# Stepwise changes to a nanobody against UPF0235 protein DIC42_00480

The target is DIC42_00480, a UPF0235 family protein from Alphaproteobacteria, and the sequence used may cover only one domain.

Target sequence: MLFCPPLKDMPIKETLDGVILYIKVTPNAVKNKIGSIEAGQFHTTLKIFIQEPAVDGKANKAVIHFLQNLFNCPKNAISIQSGQLQRAKSVLITGFNAKDIIKKII

Starting nanobody (VHH, 117 residues): QVQLVESGGGLVQPGGSLRLSCAASRSDYVFIYYGWYRQAPGKERESVASHRVRSEIKYADSVKGRFTISRDNAKNTVYLQMNSLKPEDTAVYYCTTRDYEEEEPSWGQGTQVTVSS

Co-folded model of the target and the binder:
Amino acid sequence: MLFCPPLKDMPIKETLDGVILYIKVTPNAVKNKIGSIEAGQFHTTLKIFIQEPAVDGKANKAVIHFLQNLFNCPKNAISIQSGQLQRAKSVLITGFNAKDIIKKII
Amino acid sequence: QVQLVESGGGLVQPGGSLRLSCAASRSDYVFIYYGWYRQAPGKERESVASHRVRSEIKYADSVKGRFTISRDNAKNTVYLQMNSLKPEDTAVYYCTTRDYEEEEPSWGQGTQVTVSS
């Protein structure tokens, strides 16, 4: 648990390394898109729909590619920090402040 | 921290329209929550319309289909389009907003809307 809790109502957390975005992935979707912000036990989560299946890392690669396009950033700016094998993931995004991230997901 | 300034109120005949505006004083303000409340004389303040981003917009039953809430982040402004106005819509209208860093909503000072023949 970090010193600062996640921002109220937003699925993000500021860290010394960048901004953590909390997502929940729905694979096999009709199209790639962002959905609602939903409540969770410890923080809110941004729902993300991905066409690719959750097989052999395809969904994770698709999530990273989707976020790269959304934030228009280099590949190495986005990394999955936790939840590689789960639908609920935390993603580190470098080179952006919290306001920049929020503007792209609202 | 943020000052909210409402405008667009006034006197209008039944069936008329008004558009309320609510401008935030900070150019870097990002509306993650915004809404309109109203208070008629002798009544409690009630929610009219509200929106938390990436969730559905909520309207009071009495205004559904007649009122539309919206925002323009480039202008740091929230709007309430009020159509088909009725005498029972007469009230002081208050704008409320939150930026992602704020713990509590900010409130405007209110703008009077009077619907009367």

The target site spans a loop (L7 to M10), a strand (I34 to I37), a helix (A98, K99, I102, K103, I105) and the adjoining I106. Residues are numbered sequentially along each chain, without an antibody numbering scheme. All structures and binding outcomes are computational estimates, and none has been measured.

In the starting nanobody, CDR1 residues D28 and V30 meet the target's helix, and I32 meets target M10. From CDR2, V53 rests on target I106 and R54 lies along the strand. From CDR3, R98 pairs with target D9, and Y100 sits between loop and helix. Each step is compared with the reference, the best design up to that point.

## 1. R54Y and Y100A

The R54Y/Y100A variant looks like a far worse binder in the prediction, with no reliable placement on the target. In the reference, R54 hydrogen-bonds to the backbone of target I34, G35 and I105, while Y100 contacts target L7, A98, K99 and I102. Tyrosine lacks arginine's multiple donors and alanine lacks a ring, so either change could be responsible.

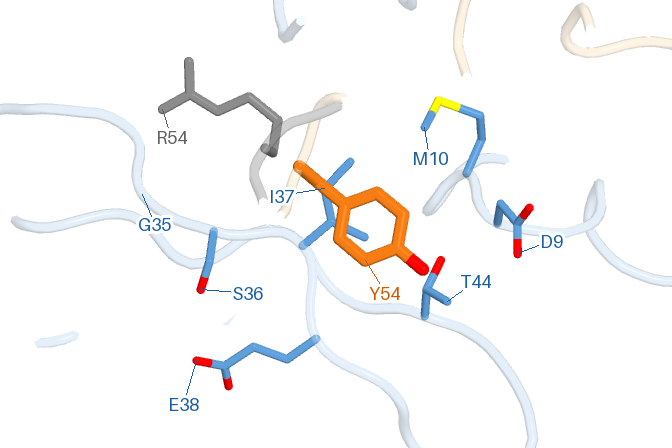
R54Y laid onto the reference pose near target G35, S36 and I37, with the old side chain gray, the new one orange and target residues blue. Each close-up shows one of several predicted models, with close polar atoms joined by dashes; the text follows the consensus of the predictions, so the two can differ.

## 2. V53F and R54H

Following V53F and R54H, the nanobody is expected to bind far less tightly, and its pose is uncertain. Histidine may be too short to reach the backbone groups that R54 engages, and phenylalanine may crowd target I106, where V53 rests.

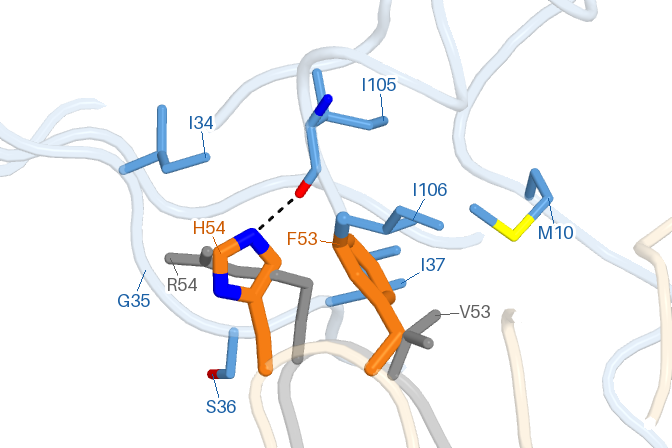
R54H and V53F with target I34, G35, I37 and I106.

## 3. I32H and R54W

Swapped into the reference, I32H and R54W severely impair predicted binding, leaving no dependable model of the complex. Histidine brings polarity to the hydrophobic contact with target M10, and tryptophan replaces a flexible hydrogen-bond donor with a rigid ring. Their effects cannot be separated.

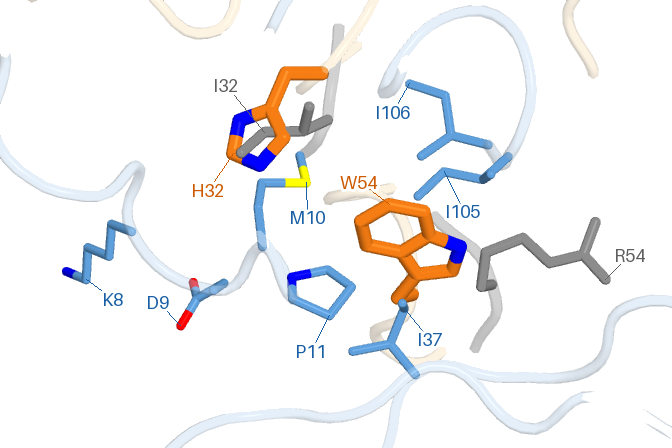
R54W and I32H with target M10, I37 and I105.

## 4. V30F and R54L

Against the reference, V30F/R54L loses heavily on computed affinity and cannot be placed with confidence. Leucine keeps hydrocarbon bulk at position 54, but its side chain cannot form hydrogen bonds. Phenylalanine may also be too large where V30 lies against target K99 and K103.

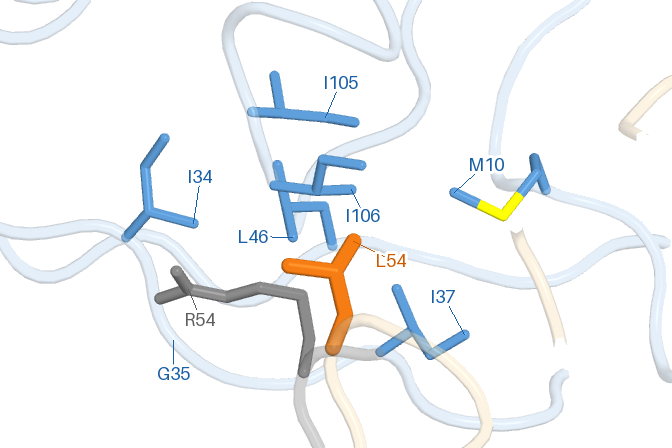
R54L with target I34, G35, I37 and I105.

## 5. S55Q, K58N and E101T

S55Q, K58N and E101T together render the nanobody a more potent binder in the model, and this variant becomes the reference. S55 only grazes target I37, whereas the longer Q55 hydrogen-bonds to its backbone. Positions 58 and 101 make no consistent contact before or after. Elsewhere, binder R52 gains a salt bridge to target D9, and Y100 loses target A98. The new hydrogen bond is a plausible contributor, but no change is isolated.

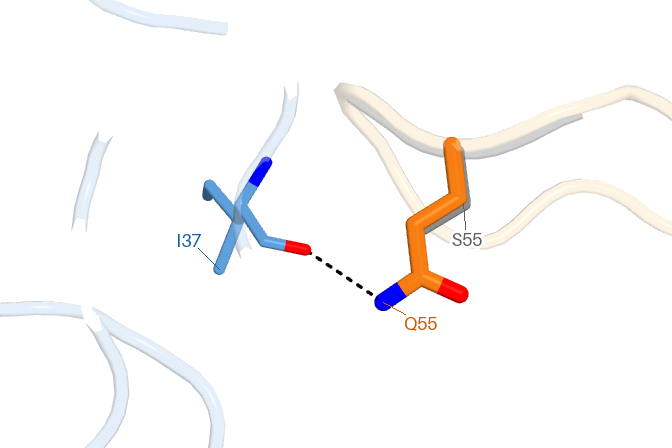
S55Q with target I37.

## 6. F31I and Y33W

The F31I/Y33W variant looks neither better nor worse in the prediction and is not kept. Position 31 only brushes target I106 with either side chain. W33 reaches target P5, which Y33 does not, but this added contact brings no evident net benefit.

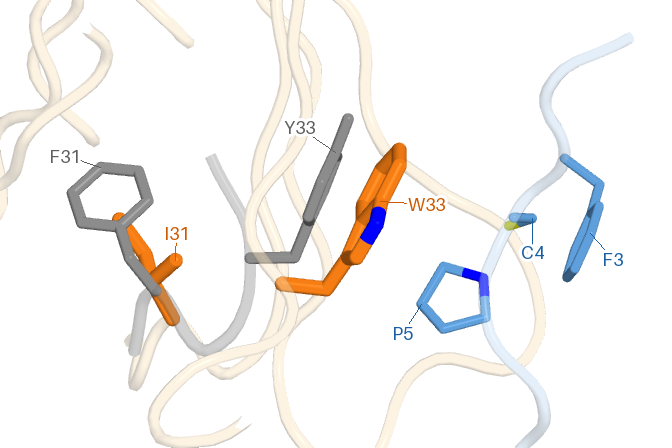
Y33W and F31I with target F3, C4 and P5.

## 7. I32K

Following I32K alone, the nanobody is predicted to bind far less tightly, with no trustworthy pose. I32 lies against target M10, and lysine probably fails there by putting a charge against a nonpolar side chain. The polar histidine of step 3 fits this reading, although it is not tested alone.

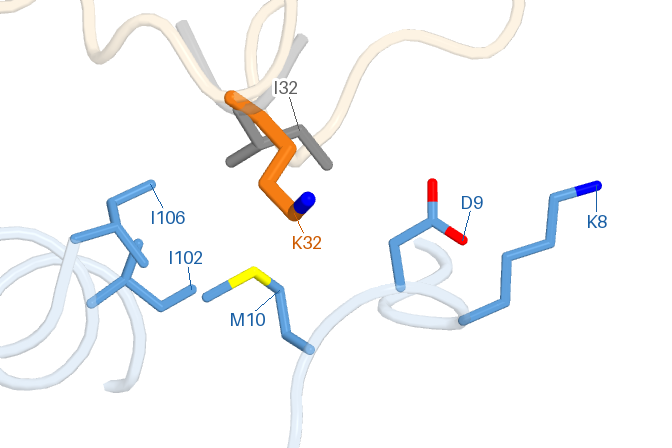
I32K with target M10, I102 and I106.

## 8. R54Q

Swapped into the reference, R54Q sharply impairs modelled binding, and the placement becomes unreliable. This single change isolates R54, which here hydrogen-bonds to the backbone of target I34 and G35 and lies against S36, I37, I105 and I106. Glutamine can donate hydrogen bonds but is shorter and neutral, suggesting that the site needs arginine's reach and guanidinium group.

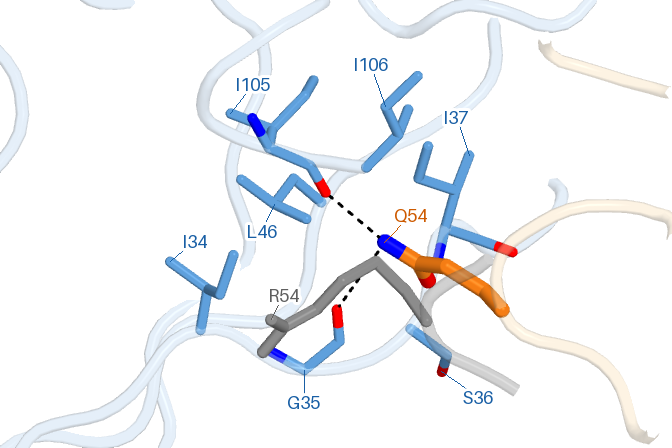
R54Q with target I34, G35, I37 and I105.

## 9. V30M, R54T and Y100L

Against the reference, V30M/R54T/Y100L loses by a wide margin on predicted affinity and yields no credible pose. Losing R54 could suffice, given step 8. The variant also alters the V30 contact with target K99 and K103 and removes the ring that meets target L7, K99 and I102.

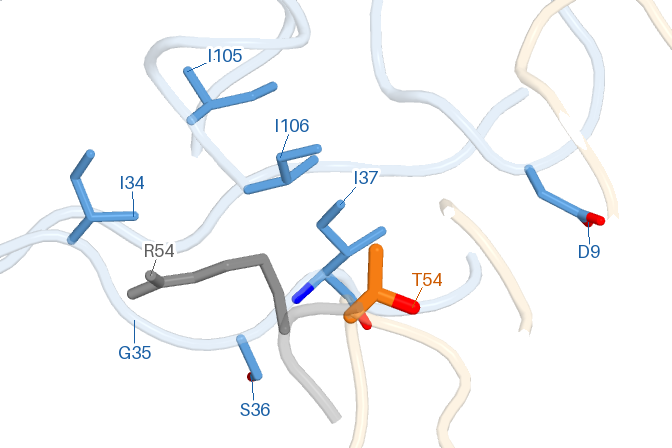
R54T laid onto the reference pose near target I34, G35 and I37.

## 10. R52Y, V53A and Y100M

R52Y, V53A and Y100M render the nanobody far less potent in the prediction, with its position unresolved despite an intact R54. Tyrosine cannot keep the salt bridge to target D9, alanine offers less surface to target I106, and methionine replaces the broad Y100 ring. The loss cannot be assigned to any one of them.

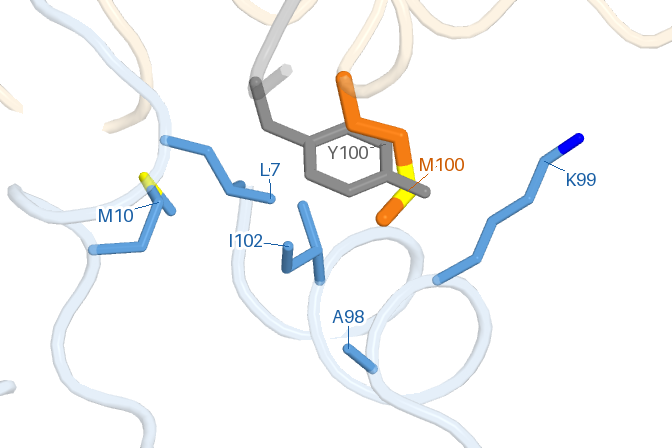
Y100M with target L7, K99 and I102.

## 11. R52F

The R52F variant looks like a better binder in the model and becomes the reference. The salt bridge to target D9 gives way to a ring lying against target D9 and I37, and binder V53 gains contact with target M10. Binder R98 already pairs with D9, so nonpolar coverage may be worth more here than another positive charge. Losing that salt bridge is therefore unlikely to explain step 10 by itself.

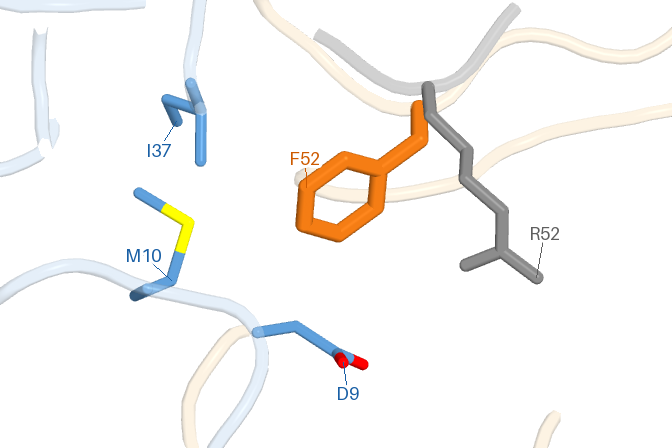
R52F with target D9, M10 and I37.

## 12. R54G

Following R54G, binding is expected to be far weaker, and no pose is well supported. In this reference, R54 hydrogen-bonds to the backbone of target I34 and I105, and its main chain bonds to that of target I37. Glycine could in principle keep the main-chain bond, so the side chain appears essential, although added loop flexibility may also matter.

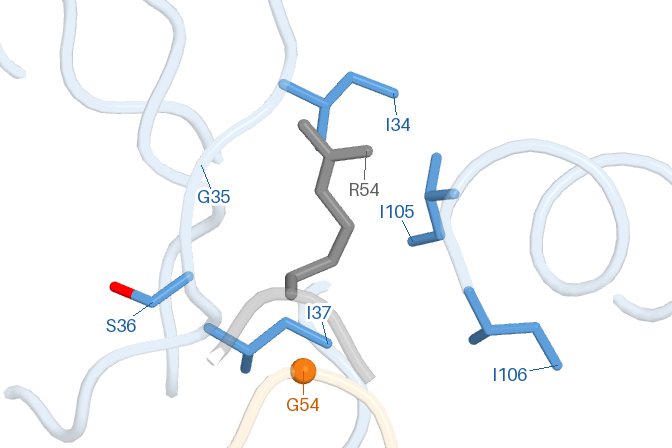
R54G with target I34, I37 and I105.

## 13. Q55V, Y100N and E102Y

Swapped into the reference, Q55V, Y100N and E102Y greatly impair computed binding and leave the pose in doubt. Valine lacks the amide with which Q55 can bond to the target I37 backbone, and asparagine is small and polar for the surface around target L7 and I102. Binder E102 has no lasting contact to lose, so the other changes are likelier causes.

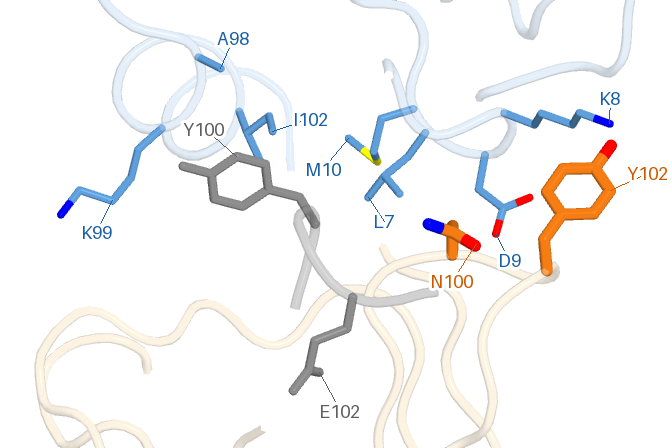
Y100N and E102Y laid onto the reference pose near target L7, K99 and I102.

## 14. V53L, R54W and E103S

Against the reference, V53L/R54W/E103S loses heavily on modelled affinity, without a dependable placement. Leucine enlarges the side chain that meets target M10 and I106, and binder E103 makes no regular contact. As in step 3, the loss of R54's hydrogen bonds is a likely explanation.

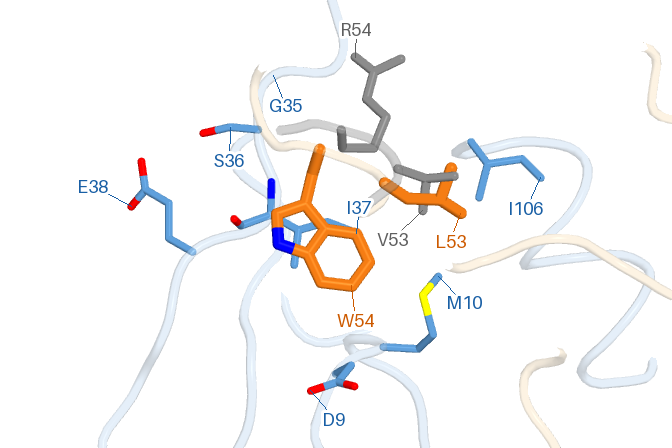
R54W and V53L laid onto the reference pose near target M10, I37 and I106.

## 15. D28N and F31W

D28N and F31W render the nanobody less potent in the prediction. Positions 28 and 31 only skim target K99 and I106, respectively, both before and after. The pose shifts, bringing binder Y33 against target P5 and binder Y37 against target F3. These contacts do not explain the decline, though removing a negative charge near K99 may contribute.

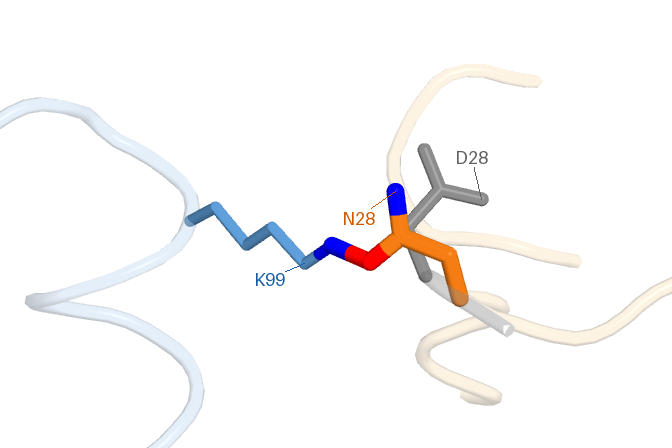
D28N with target K99.

## 16. D28E, F52S and T101Q

The D28E/F52S/T101Q variant looks like a worse binder in the model. The longer E28 forms a salt bridge with target K99, but S52 gives up the ring's contacts with target D9 and I37 and only grazes L7. Q101 loses a faint contact with target L7. The pose shifts and binder R98 separates from target D9, so the losses at the loop plausibly outweigh the new ion pair.

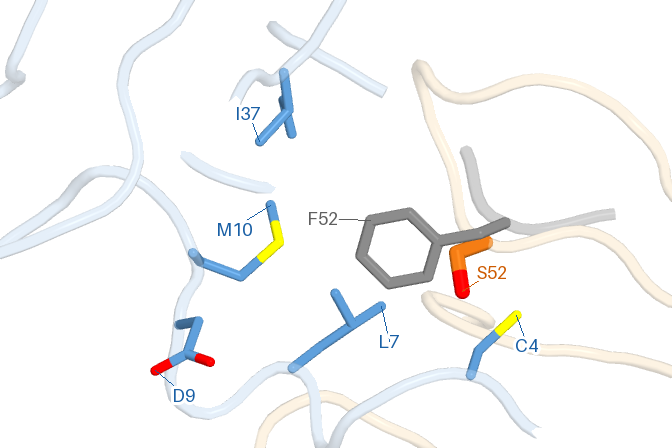
F52S with target L7, D9 and I37.

## 17. V30I

Following V30I, the nanobody is predicted to bind about as tightly as the reference, which is retained. Isoleucine lies against target K99 and K103 just as valine does. The lysines' hydrocarbon stems appear to accept either branched side chain.

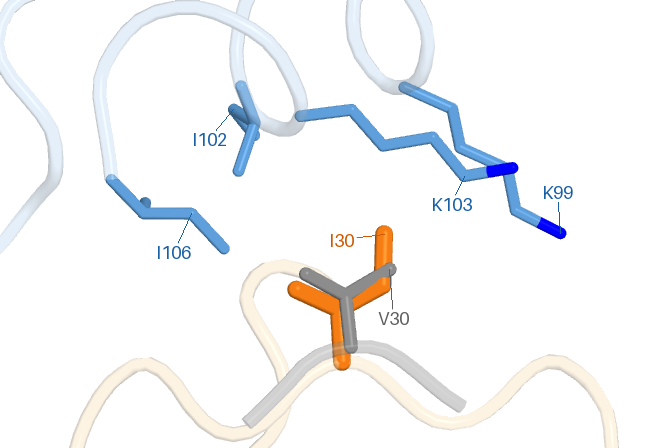
V30I with target K99 and K103.

## 18. D28Y and D99R

Swapped into the reference, D28Y and D99R strongly impair predicted binding. Y28 gains a backbone hydrogen bond with target K99, Y100 regains target A98, and binder position 99 has no stable contact either way. The contacts do not account for the drop. One possibility is that the added net positive charge is unfavorable near the target's lysines.

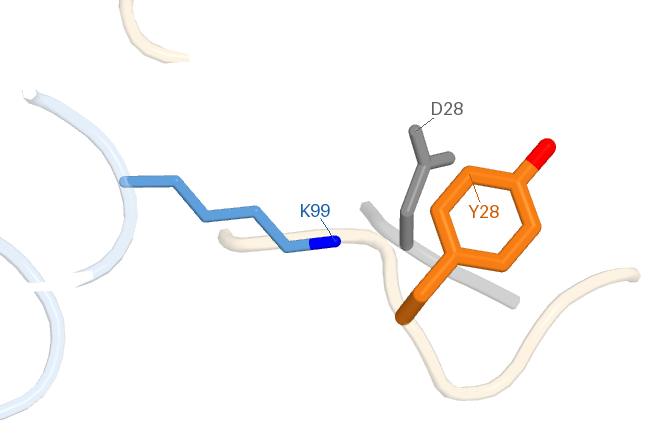
D28Y with target K99.

## 19. F31I and F52L

Against the reference, F31I/F52L wins on predicted affinity, and both changes are kept. I31 still only brushes target I106. L52 keeps contact with target D9 but not I37, and V53 loses target M10. In CDR3, E103 gains a backbone hydrogen bond with target K8, while R98 comes close to that lysine's like charge. These mixed changes do not clearly explain the gain. The tie in step 6 points toward L52 rather than I31, without isolating it.

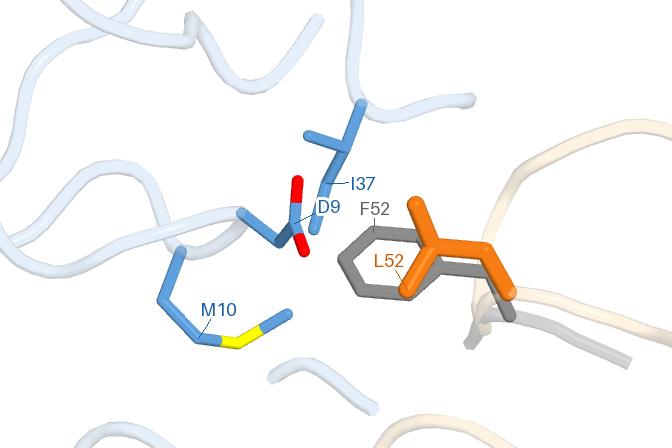
F52L with target D9, M10 and I37.

## The final design and what the target favors

The best design is that of step 19, which carries F31I, R52L, S55Q, K58N and E101T relative to the start. It is predicted to bind far better than the starting nanobody, with a confidently modelled interface that includes a hydrogen bond from framework R71 to the target I106 backbone.

Final sequence: QVQLVESGGGLVQPGGSLRLSCAASRSDYVIIYYGWYRQAPGKERESVASHLVRQEINYADSVKGRFTISRDNAKNTVYLQMNSLKPEDTAVYYCTTRDYTEEEPSWGQGTQVTVSS

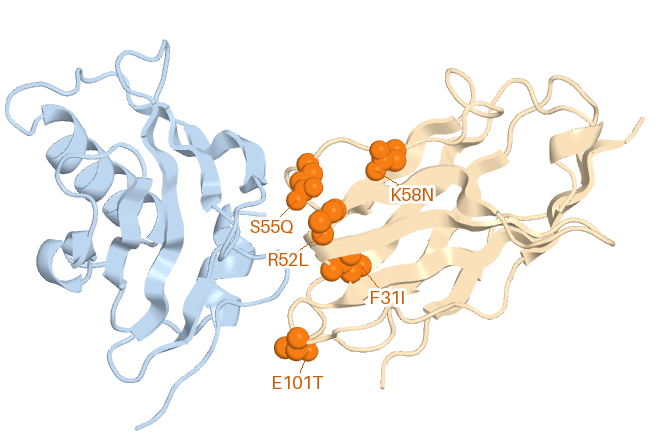
The final complex, with the target pale blue, the binder pale orange and side chains that differ from the start as orange spheres.

The predictions favor, above all, arginine at binder position 54, lying along target I34 to I37 and hydrogen-bonding to the backbone of the strand and I105. They also favor a hydrophobic I32 against target M10, valine or isoleucine at position 30 against target K99 and K103, and nonpolar leucine or phenylalanine at position 52 beside target D9, with R98 supplying the salt bridge. V53 against target I106 and Y100 against target K99 and I102 are best retained, although neither is changed alone. Q55 is favored as part of a group of changes.

The predictions argue against replacing R54, placing a charge at position 32 and, less certainly, shrinking position 52 to serine or adding net positive charge. New contacts toward target F3, P5 or K99 bring no net predicted gain in the combinations tried.